A nanobody against the acyl-CoA thioester hydrolase YbgC

The nanobody covered a patch of beta strands and adjoining loops on YbgC, an acyl-CoA thioester hydrolase from Alphaproteobacteria. Aspartates and arginines lay among leucines and tyrosines on this surface. All structures and binding effects described here were computed, and none was measured.

Target sequence: MTHRLPIRVYYEDTDMAGIVYYANYLKFIERGRTEFVRELGVDQRQLKEDEGIVFAVRHVDADYLGSAKFDDMLSVETTIETITGVRLVFRQDVRRDGDLLFTALVTIVAINEAGAPARLPANIRRKLH

Starting nanobody: QWQLVESGGGLVQAGGSLRLSCTASGFTFGAYSMGWYRQTAGNEREWVAFITRRGKETYADSVKGRFTISRDNAKNTVYLQMNSLKPEDTAVYYCAAAQFRGGRVTKYWGQGTPVTVSS

Predicted structure:
């Protein structure tokens, strides 16, 4: 299952040459992950308040394959690459129309109040079913 | 200078298989992410697959499960294995090389190899 989030590029996203500043792709894909886990039934605010559990990014393996500019309509496409009881790897691609601009593997872990690994919520763990 | 040369295209019946190759010369192959695009007449090129320098693969939805991209850095070659071909896969297939440097992407293209899938 692929989650898709449309994102329009605004001037604030670009450098002086009018091209999306490379670090802002990480912000775009963070929005994509947030909306994807929401659709899976995970309320991150509630999870923190009730269980003391938050998600943390452990690793990002990113490759930049094209450029975006002001007013482009991008699609942030998110899928689950792997999942265990404590670790989740997202595959996230950023496209403009028929072109691939950016691809990443993002490793997420759940951590508790002590800063140690915690189990992922059950509704995320069941995604592979 | 630098060059990307595709080969392996041709005519195949629906349900068949083809393997495309793209050999690079004139630049450091291992520094590039490699990909395949395709184009039909009157349309813009569409992305099919990419394989990054470290071997991370990504595919367009229309080809997932049917196409496999791979690379052999010793031979400066990227491959596209195309299985379960459909008439809508008919296109000219282009090899692409992309490098991210200094905050910018530079992309290079081959000349293309035609693929025709008949029903």
């Amino acid at each position: 299952m692929t989650h898709r989030l449309p994102i329009r590029v605004y001037y604030e996203d670009t450098d002086m040459a009018g091209i999306v500043y490379y670090a802002n792709y990480l912000k775009f894909i963070e929005r994509g992950r947030t909306e994807f886990v929401r659709e899976l039934g995970v309320d991150q605010r509630q999870l923190k308040e009730d269980e003391g559990i938050v998600f943390a990014v452990r690793h990002v393996d990113a490759d930049y394959l094209g450029s975006a500019k002001f007013d482009d309509m991008l699609s942030v496409e998110t899928t689950i690459e792997t999942i265990t009881g404590v670790r989740l790897v997202f595959r996230q691609d950023v496209r403009r129309d028929g072109d691939l601009l950016f691809t990443a593997l993002v490793t997420i872990v759940a951590i508790n109040e002590a800063g140690a690994p915690a189990r992922l919520p059950a509704n995320i763990r069941r995604k592979l079913h | 200078q630098w060059q990307l040369v595709e080969s392996g295209g041709g005519l195949v019946q629906a349900g068949g298989s083809l393997r495309l190759s793209c050999t690079a010369s004139g630049f450091t192959f291992g520094a590039y992410s490699m990909g395949w695009y395709r184009q039909t007449a009157g349309n813009e090129r569409e992305w099919v697959a990419f394989i990054t320098r470290r071997g991370k693969e990504t595919y367009a939805d229309s080809v997932k499960g049917r196409f496999t991209i791979s690379r052999d850095n010793a031979k400066n070659t990227v491959y596209l294995q195309m299985n379960s071909l459909k008439p809508e896969d008919t296109a000219v297939y282009y090899c692409a090389a992309a490098q991210f440097r200094g905050g910018r992407v530079t992309k290079y293209w081959g000349q293309g190899t035609p693929v025709t899938v008949s029903s």

Residues were numbered sequentially along each chain, not by an antibody scheme. Each trial edited the best design so far, called the template.

Trial 1 changed Ser33 to Ile in CDR1, and Ala98 to Ser and Phe100 to Trp in CDR3. Ser33 had grazed the target's Asp63 and Leu65, Ala98 had rested on that leucine, and Phe100 had lain against target Tyr22 and Tyr64. The variant scored far below the template and could not be placed reliably. Added bulk or lost nonpolar contact may have contributed, but no edit could be singled out.

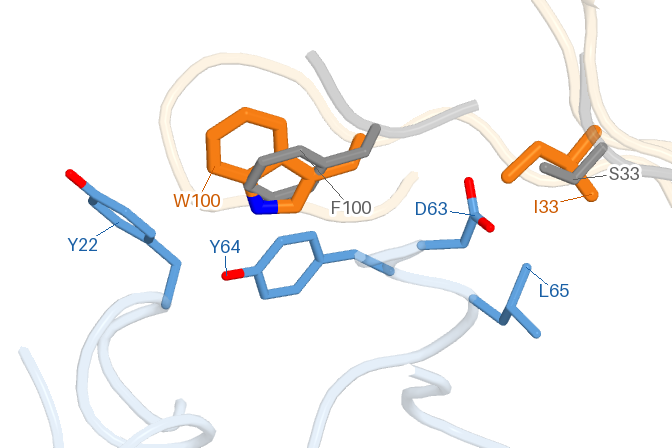
Phe100 to Trp and Ser33 to Ile, with old side chains gray, new ones orange, and target Tyr22, Asp63, Tyr64 and Leu65 blue. These views use one predicted model apiece and draw its polar contacts as dashes; only those that persist from model to model count as bonds in the text.

Trial 2 changed Thr58 to Lys in CDR2, where the threonine had hydrogen-bonded to target Asp93. The edit was predicted to impair binding severely, and no dependable pose emerged. A long, positive side chain probably fitted poorly near the target's Arg91 and Arg95, despite the neighbouring aspartate.

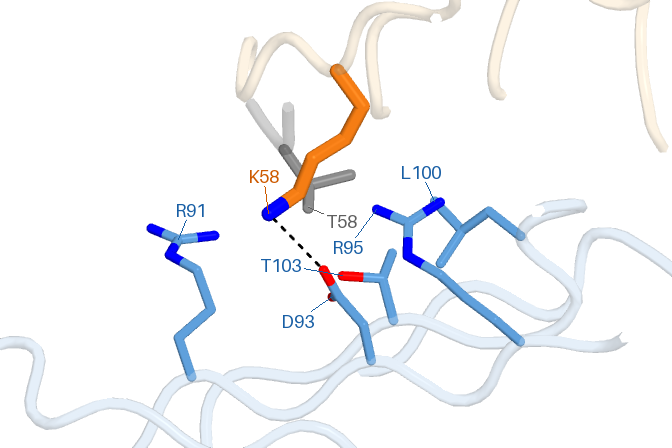
Thr58 to Lys, with target Arg91, Asp93, Arg95, Leu100 and Thr103.

Trial 3 changed Lys56 to Arg, also in CDR2. The lysine had formed a salt bridge with target Asp63, bonded to the backbone of target Asp61 and Thr103, and touched Thr103 and Leu105. The modelled interface improved, and this variant became the template. Arginine lay across the target's Arg91, Thr103, Ala104 and Leu105, bonding to both backbone and side chain of Thr103. Its broad guanidinium group, rich in hydrogen-bond donors, apparently outweighed the like charge of Arg91 and the loss of binder Thr58's bond to target Asp93.

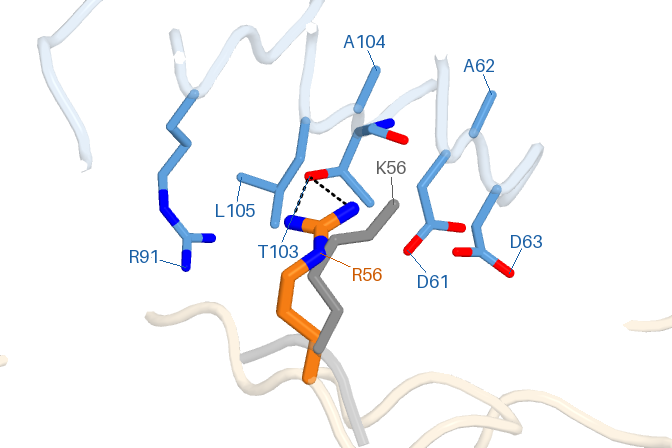
Lys56 to Arg, with target Asp61, Asp63, Arg91, Thr103 and Leu105.

Trial 4 combined Thr58 to Ser with two CDR3 edits, Val105 to Thr and Lys107 to Arg. Thr58 had rested on target Leu100 and Val105 on target Tyr64, Leu65 and Gly66, while Lys107 had bonded to the Leu65 backbone. The variant scored about level with the template, which was kept. Ser58 bonded to target Arg91, Thr105 traded target Tyr64 for a backbone bond to Ser67, and Arg107 added a bond to the target's Leu100 backbone and a salt bridge with its Asp99. These polar gains may have offset lost packing, including some by binder Arg56.

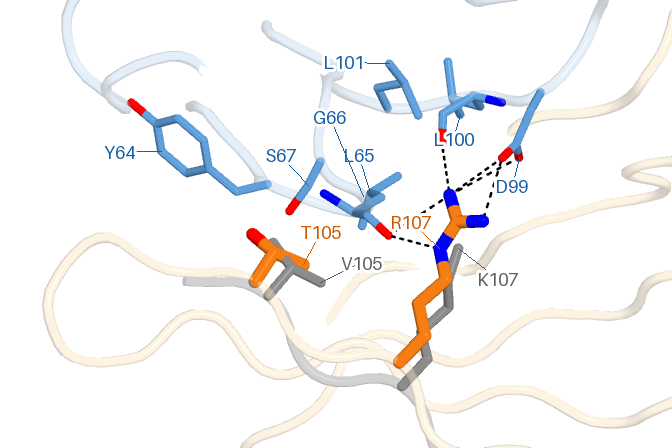
Val105 to Thr and Lys107 to Arg, with target Tyr64, Leu65, Ser67 and Asp99.

Trial 5 changed Thr52 to Ile and Arg53 to Tyr in CDR2, and Arg104 to Asp in CDR3. Thr52 had sat against target Asp63, which Arg53 only brushed, and Arg104 against target Ile19. The result was far inferior by the score. Ile52 touched target Asp63 and Leu65, Tyr53 remained peripheral, and Asp104 bonded to target Ser67 instead of covering Ile19. Removing two positive charges near an aspartate-rich surface was a plausible cause, though untested alone.

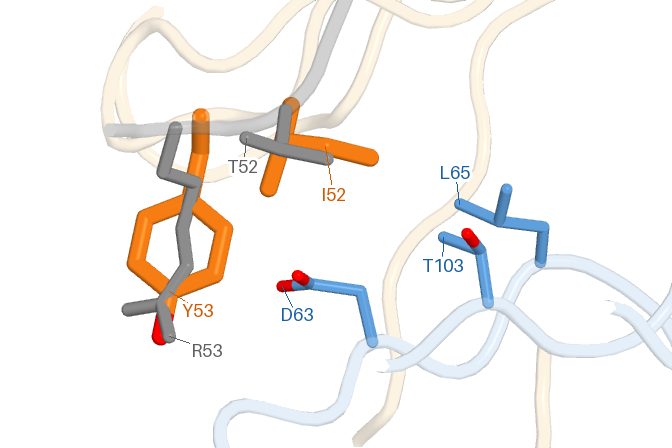
Thr52 to Ile and Arg53 to Tyr, with target Asp63, Leu65 and Thr103.

Trial 6 changed Lys107 to Met, replacing the amine that had bonded to the backbone of target Leu65. This was expected to reduce affinity. Methionine scarcely reached Leu65, and binder Tyr37 lost its bond to target Asp99. Since arginine had been tolerated here alongside other edits, the position seemed to need a positive hydrogen-bond donor.

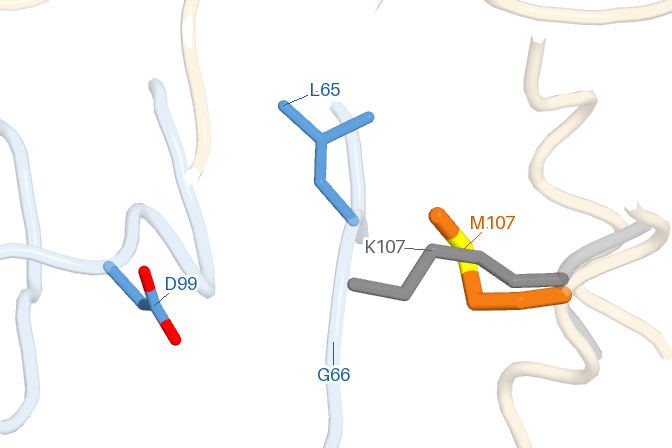
Lys107 to Met, with target Leu65, Gly66 and Asp99.

Trial 7 made three CDR2 edits: Arg54 to Lys, Arg56 to Lys and Thr58 to Asn. Arg54 had skimmed target Asp61, Arg56 had bonded to target Thr103 and covered its neighbours, and Thr58 had touched target Leu100. The modelled interface deteriorated. Lys54 gained a salt bridge with Asp61 and Asn58 a bond to Thr103, but Lys56 retained only target Leu105. Giving up the arginine's wider contact probably contributed, in keeping with trial 3.

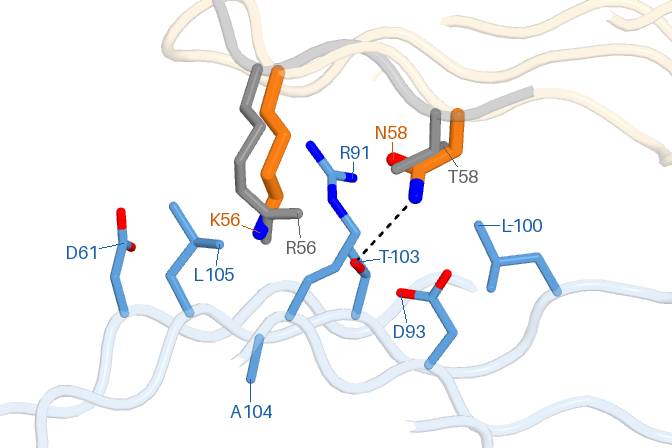
Arg56 to Lys and Thr58 to Asn, with target Arg91, Leu100, Thr103 and Leu105.

Trial 8 changed Glu57 to Pro and Thr58 to Val in CDR2, and Phe100 to Leu in CDR3. The Glu57 backbone had bonded to target Arg91, Thr58 had touched target Leu100, and Phe100 had met target Tyr22 and Tyr64. The variant was superior by the score, and all three edits entered the template. Pro57 gave up the bond, Val58 packed against the target's Leu100 and Thr103, and the binder's new leucine kept both tyrosines. Binder Arg53 gained bonds to target Ala62 and Asp63, although Arg56 lost some packing. Valine, shaped like threonine but nonpolar, may have suited the target leucine, and proline may have stiffened the loop, but their shares could not be separated.

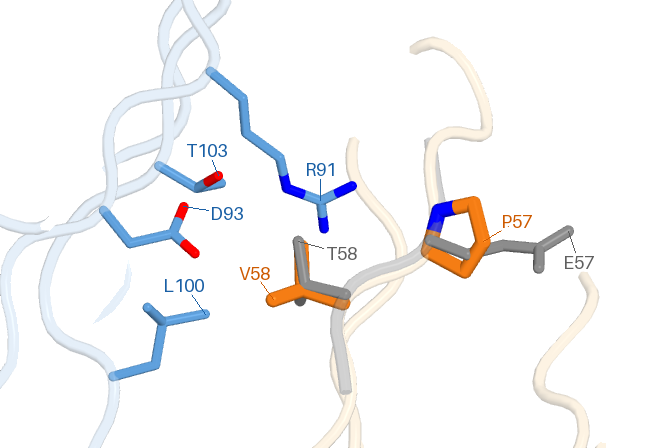
Thr58 to Val and Glu57 to Pro, with target Arg91, Asp93, Leu100 and Thr103.

Trial 9 changed Arg54 to Lys, at a position that by then formed a salt bridge with target Asp61. Predicted binding was essentially unchanged, and the template stayed. Lysine lay against Asp61 and preserved the bridge, suggesting that either positive side chain served.

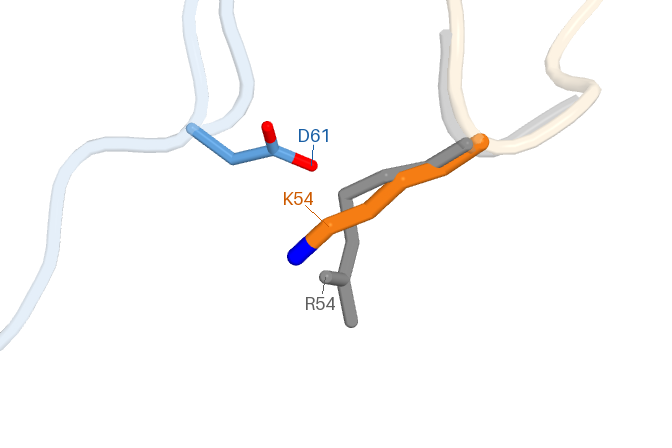
Arg54 to Lys, with target Asp61.

Trial 10 changed Arg56 to Lys alone. The arginine had bonded to target Thr103 and rested on Leu105, close to Arg91. The variant scored far below the template. Lysine found a salt bridge with target Glu81 but lost the Thr103 bond, and binder Arg53 lost its bonds to target Ala62 and Asp63. Arginine thus seemed to position the surrounding loop in a way that charge alone could not.

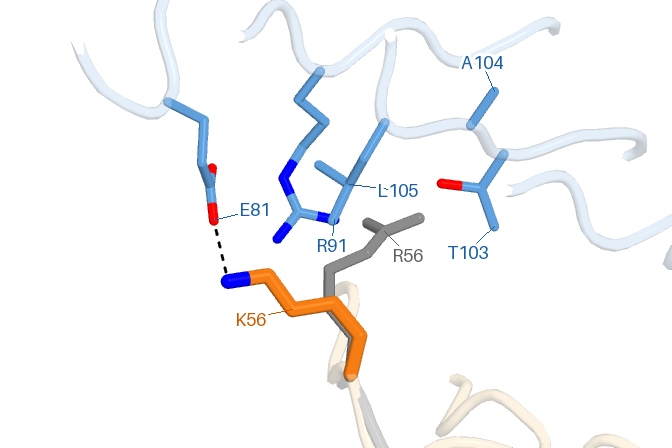
Arg56 to Lys, with target Glu81, Arg91, Thr103 and Leu105.

Trial 11 joined Ala31 to Ser and Tyr32 to Phe in CDR1 with Arg54 to Lys. Neither CDR1 residue had made lasting contact, whereas Arg54 had paired with target Asp61. The modelled interface was of about equal quality, so the template was retained. Lys54 touched Asp61 without a salt bridge, and both CDR1 positions stayed clear of the target. That bridge was perhaps dispensable.

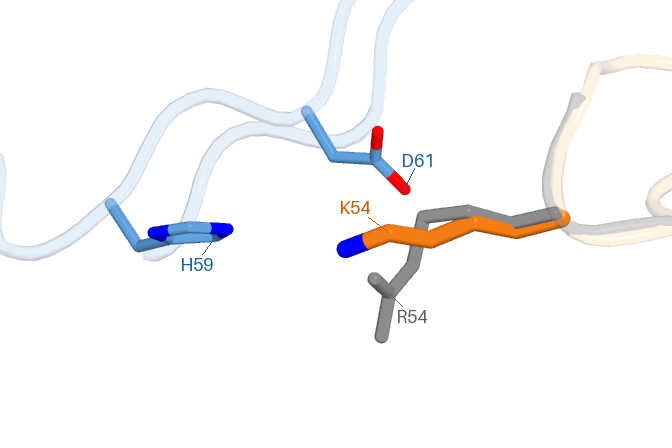
Arg54 to Lys, with target His59 and Asp61.

Trial 12 changed Arg56 to Tyr, Val58 to Thr and Val105 to Gly. On the target, these residues had respectively contacted Thr103 and Leu105, Leu100 and Thr103, and the stretch from Tyr64 to Gly66. The combination was expected to reduce affinity greatly, and its placement was too uncertain to assign contacts. Replacing the arginine while stripping a CDR3 side chain may have loosened both loops at once.

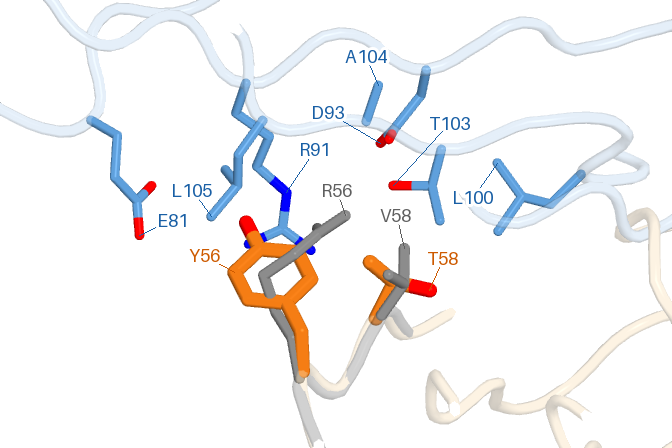
Arg56 to Tyr and Val58 to Thr, laid onto the template's pose, with target Arg91, Leu100, Thr103 and Leu105.

Trial 13 changed the binder's Thr52 to Asn, Pro57 to Gln and Leu100 to Ile. Thr52 had rested on target Asp63, Pro57 had grazed target Arg91, and the leucine had met target Tyr22 and Tyr64. The modelled interface deteriorated sharply. Asn52 bonded to Asp63, Gln57 found no stable partner, and Ile100 kept both tyrosines. Binder Trp47, Phe50 and Arg53 lost contact with target Arg95, Leu100 and Ala62, respectively, while other contacts formed. These mixed changes did not clearly explain so large a decline.

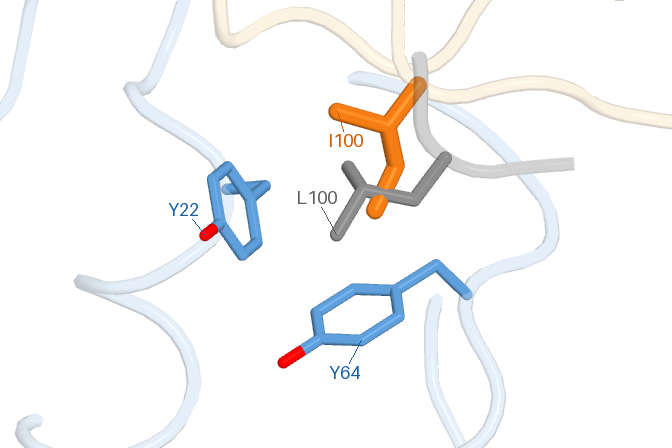
Binder Leu100 to Ile, with target Tyr22 and Tyr64.

Trial 14 changed Tyr32 to Phe alone, at a CDR1 position without persistent target contact. The variant scored about the same and was not adopted. Phenylalanine also stayed out of the interface, so the missing hydroxyl probably mattered little.

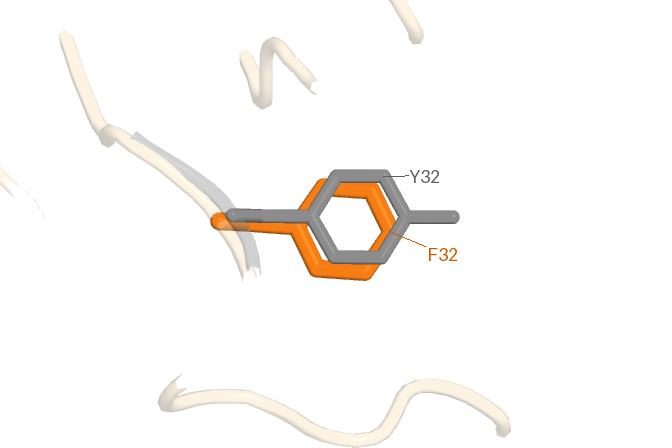
Tyr32 to Phe, with no target residue near enough to be drawn.

Trial 15 changed Val58 to Asn, where valine had nestled against target Leu100 and Thr103. The edit was predicted to impair binding greatly. Asparagine bonded to target Arg91 and still touched Leu100, but it left Thr103, and binder Phe50 lost its contact with that leucine. The new hydrogen bond apparently could not repay the disruption of a small nonpolar cluster.

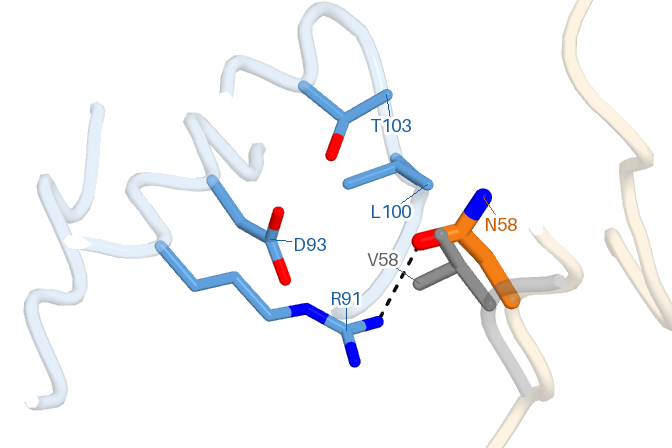
Val58 to Asn, with target Arg91, Asp93, Leu100 and Thr103.

The best design was the template from trial 8, which scored far above the start and had a confidently predicted interface. It carried Lys56 to Arg, Glu57 to Pro, Thr58 to Val and Phe100 to Leu.

Final nanobody: QWQLVESGGGLVQAGGSLRLSCTASGFTFGAYSMGWYRQTAGNEREWVAFITRRGRPVYADSVKGRFTISRDNAKNTVYLQMNSLKPEDTAVYYCAAAQLRGGRVTKYWGQGTPVTVSS

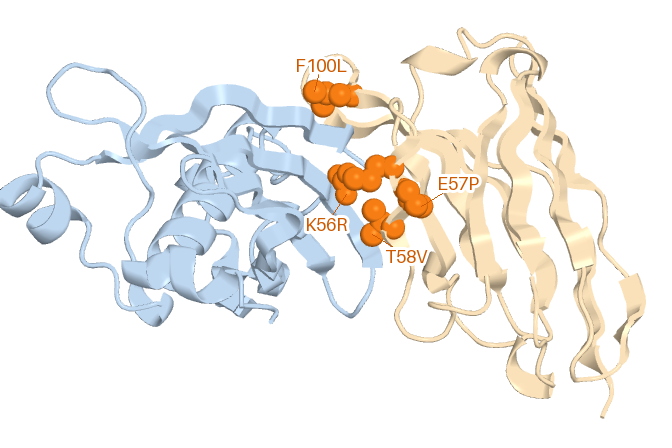
The final complex, with the target pale blue, the binder pale orange and the side chains that differ from the start as orange spheres.

The predictions favored a binder whose CDR2 fitted closely against the target's strands. The clearest preferences were arginine at position 56, bonding to target Thr103, and a compact residue at 58, with valine in the best combination alongside Pro57. Binder Trp47 and Phe50 also covered target Leu100, while Arg53 and either arginine or lysine at 54 faced target Asp63 and Asp61. In CDR3, the favored design placed nonpolar side chains at 98, 100 and 105 over the target's Tyr22, Tyr64 and Leu65, with a positive donor at 107 for the Leu65 backbone. The predictions argued against lysine at 56, lysine or asparagine at 58 and methionine at 107, and, less certainly, against removing the arginines at 53 and 104.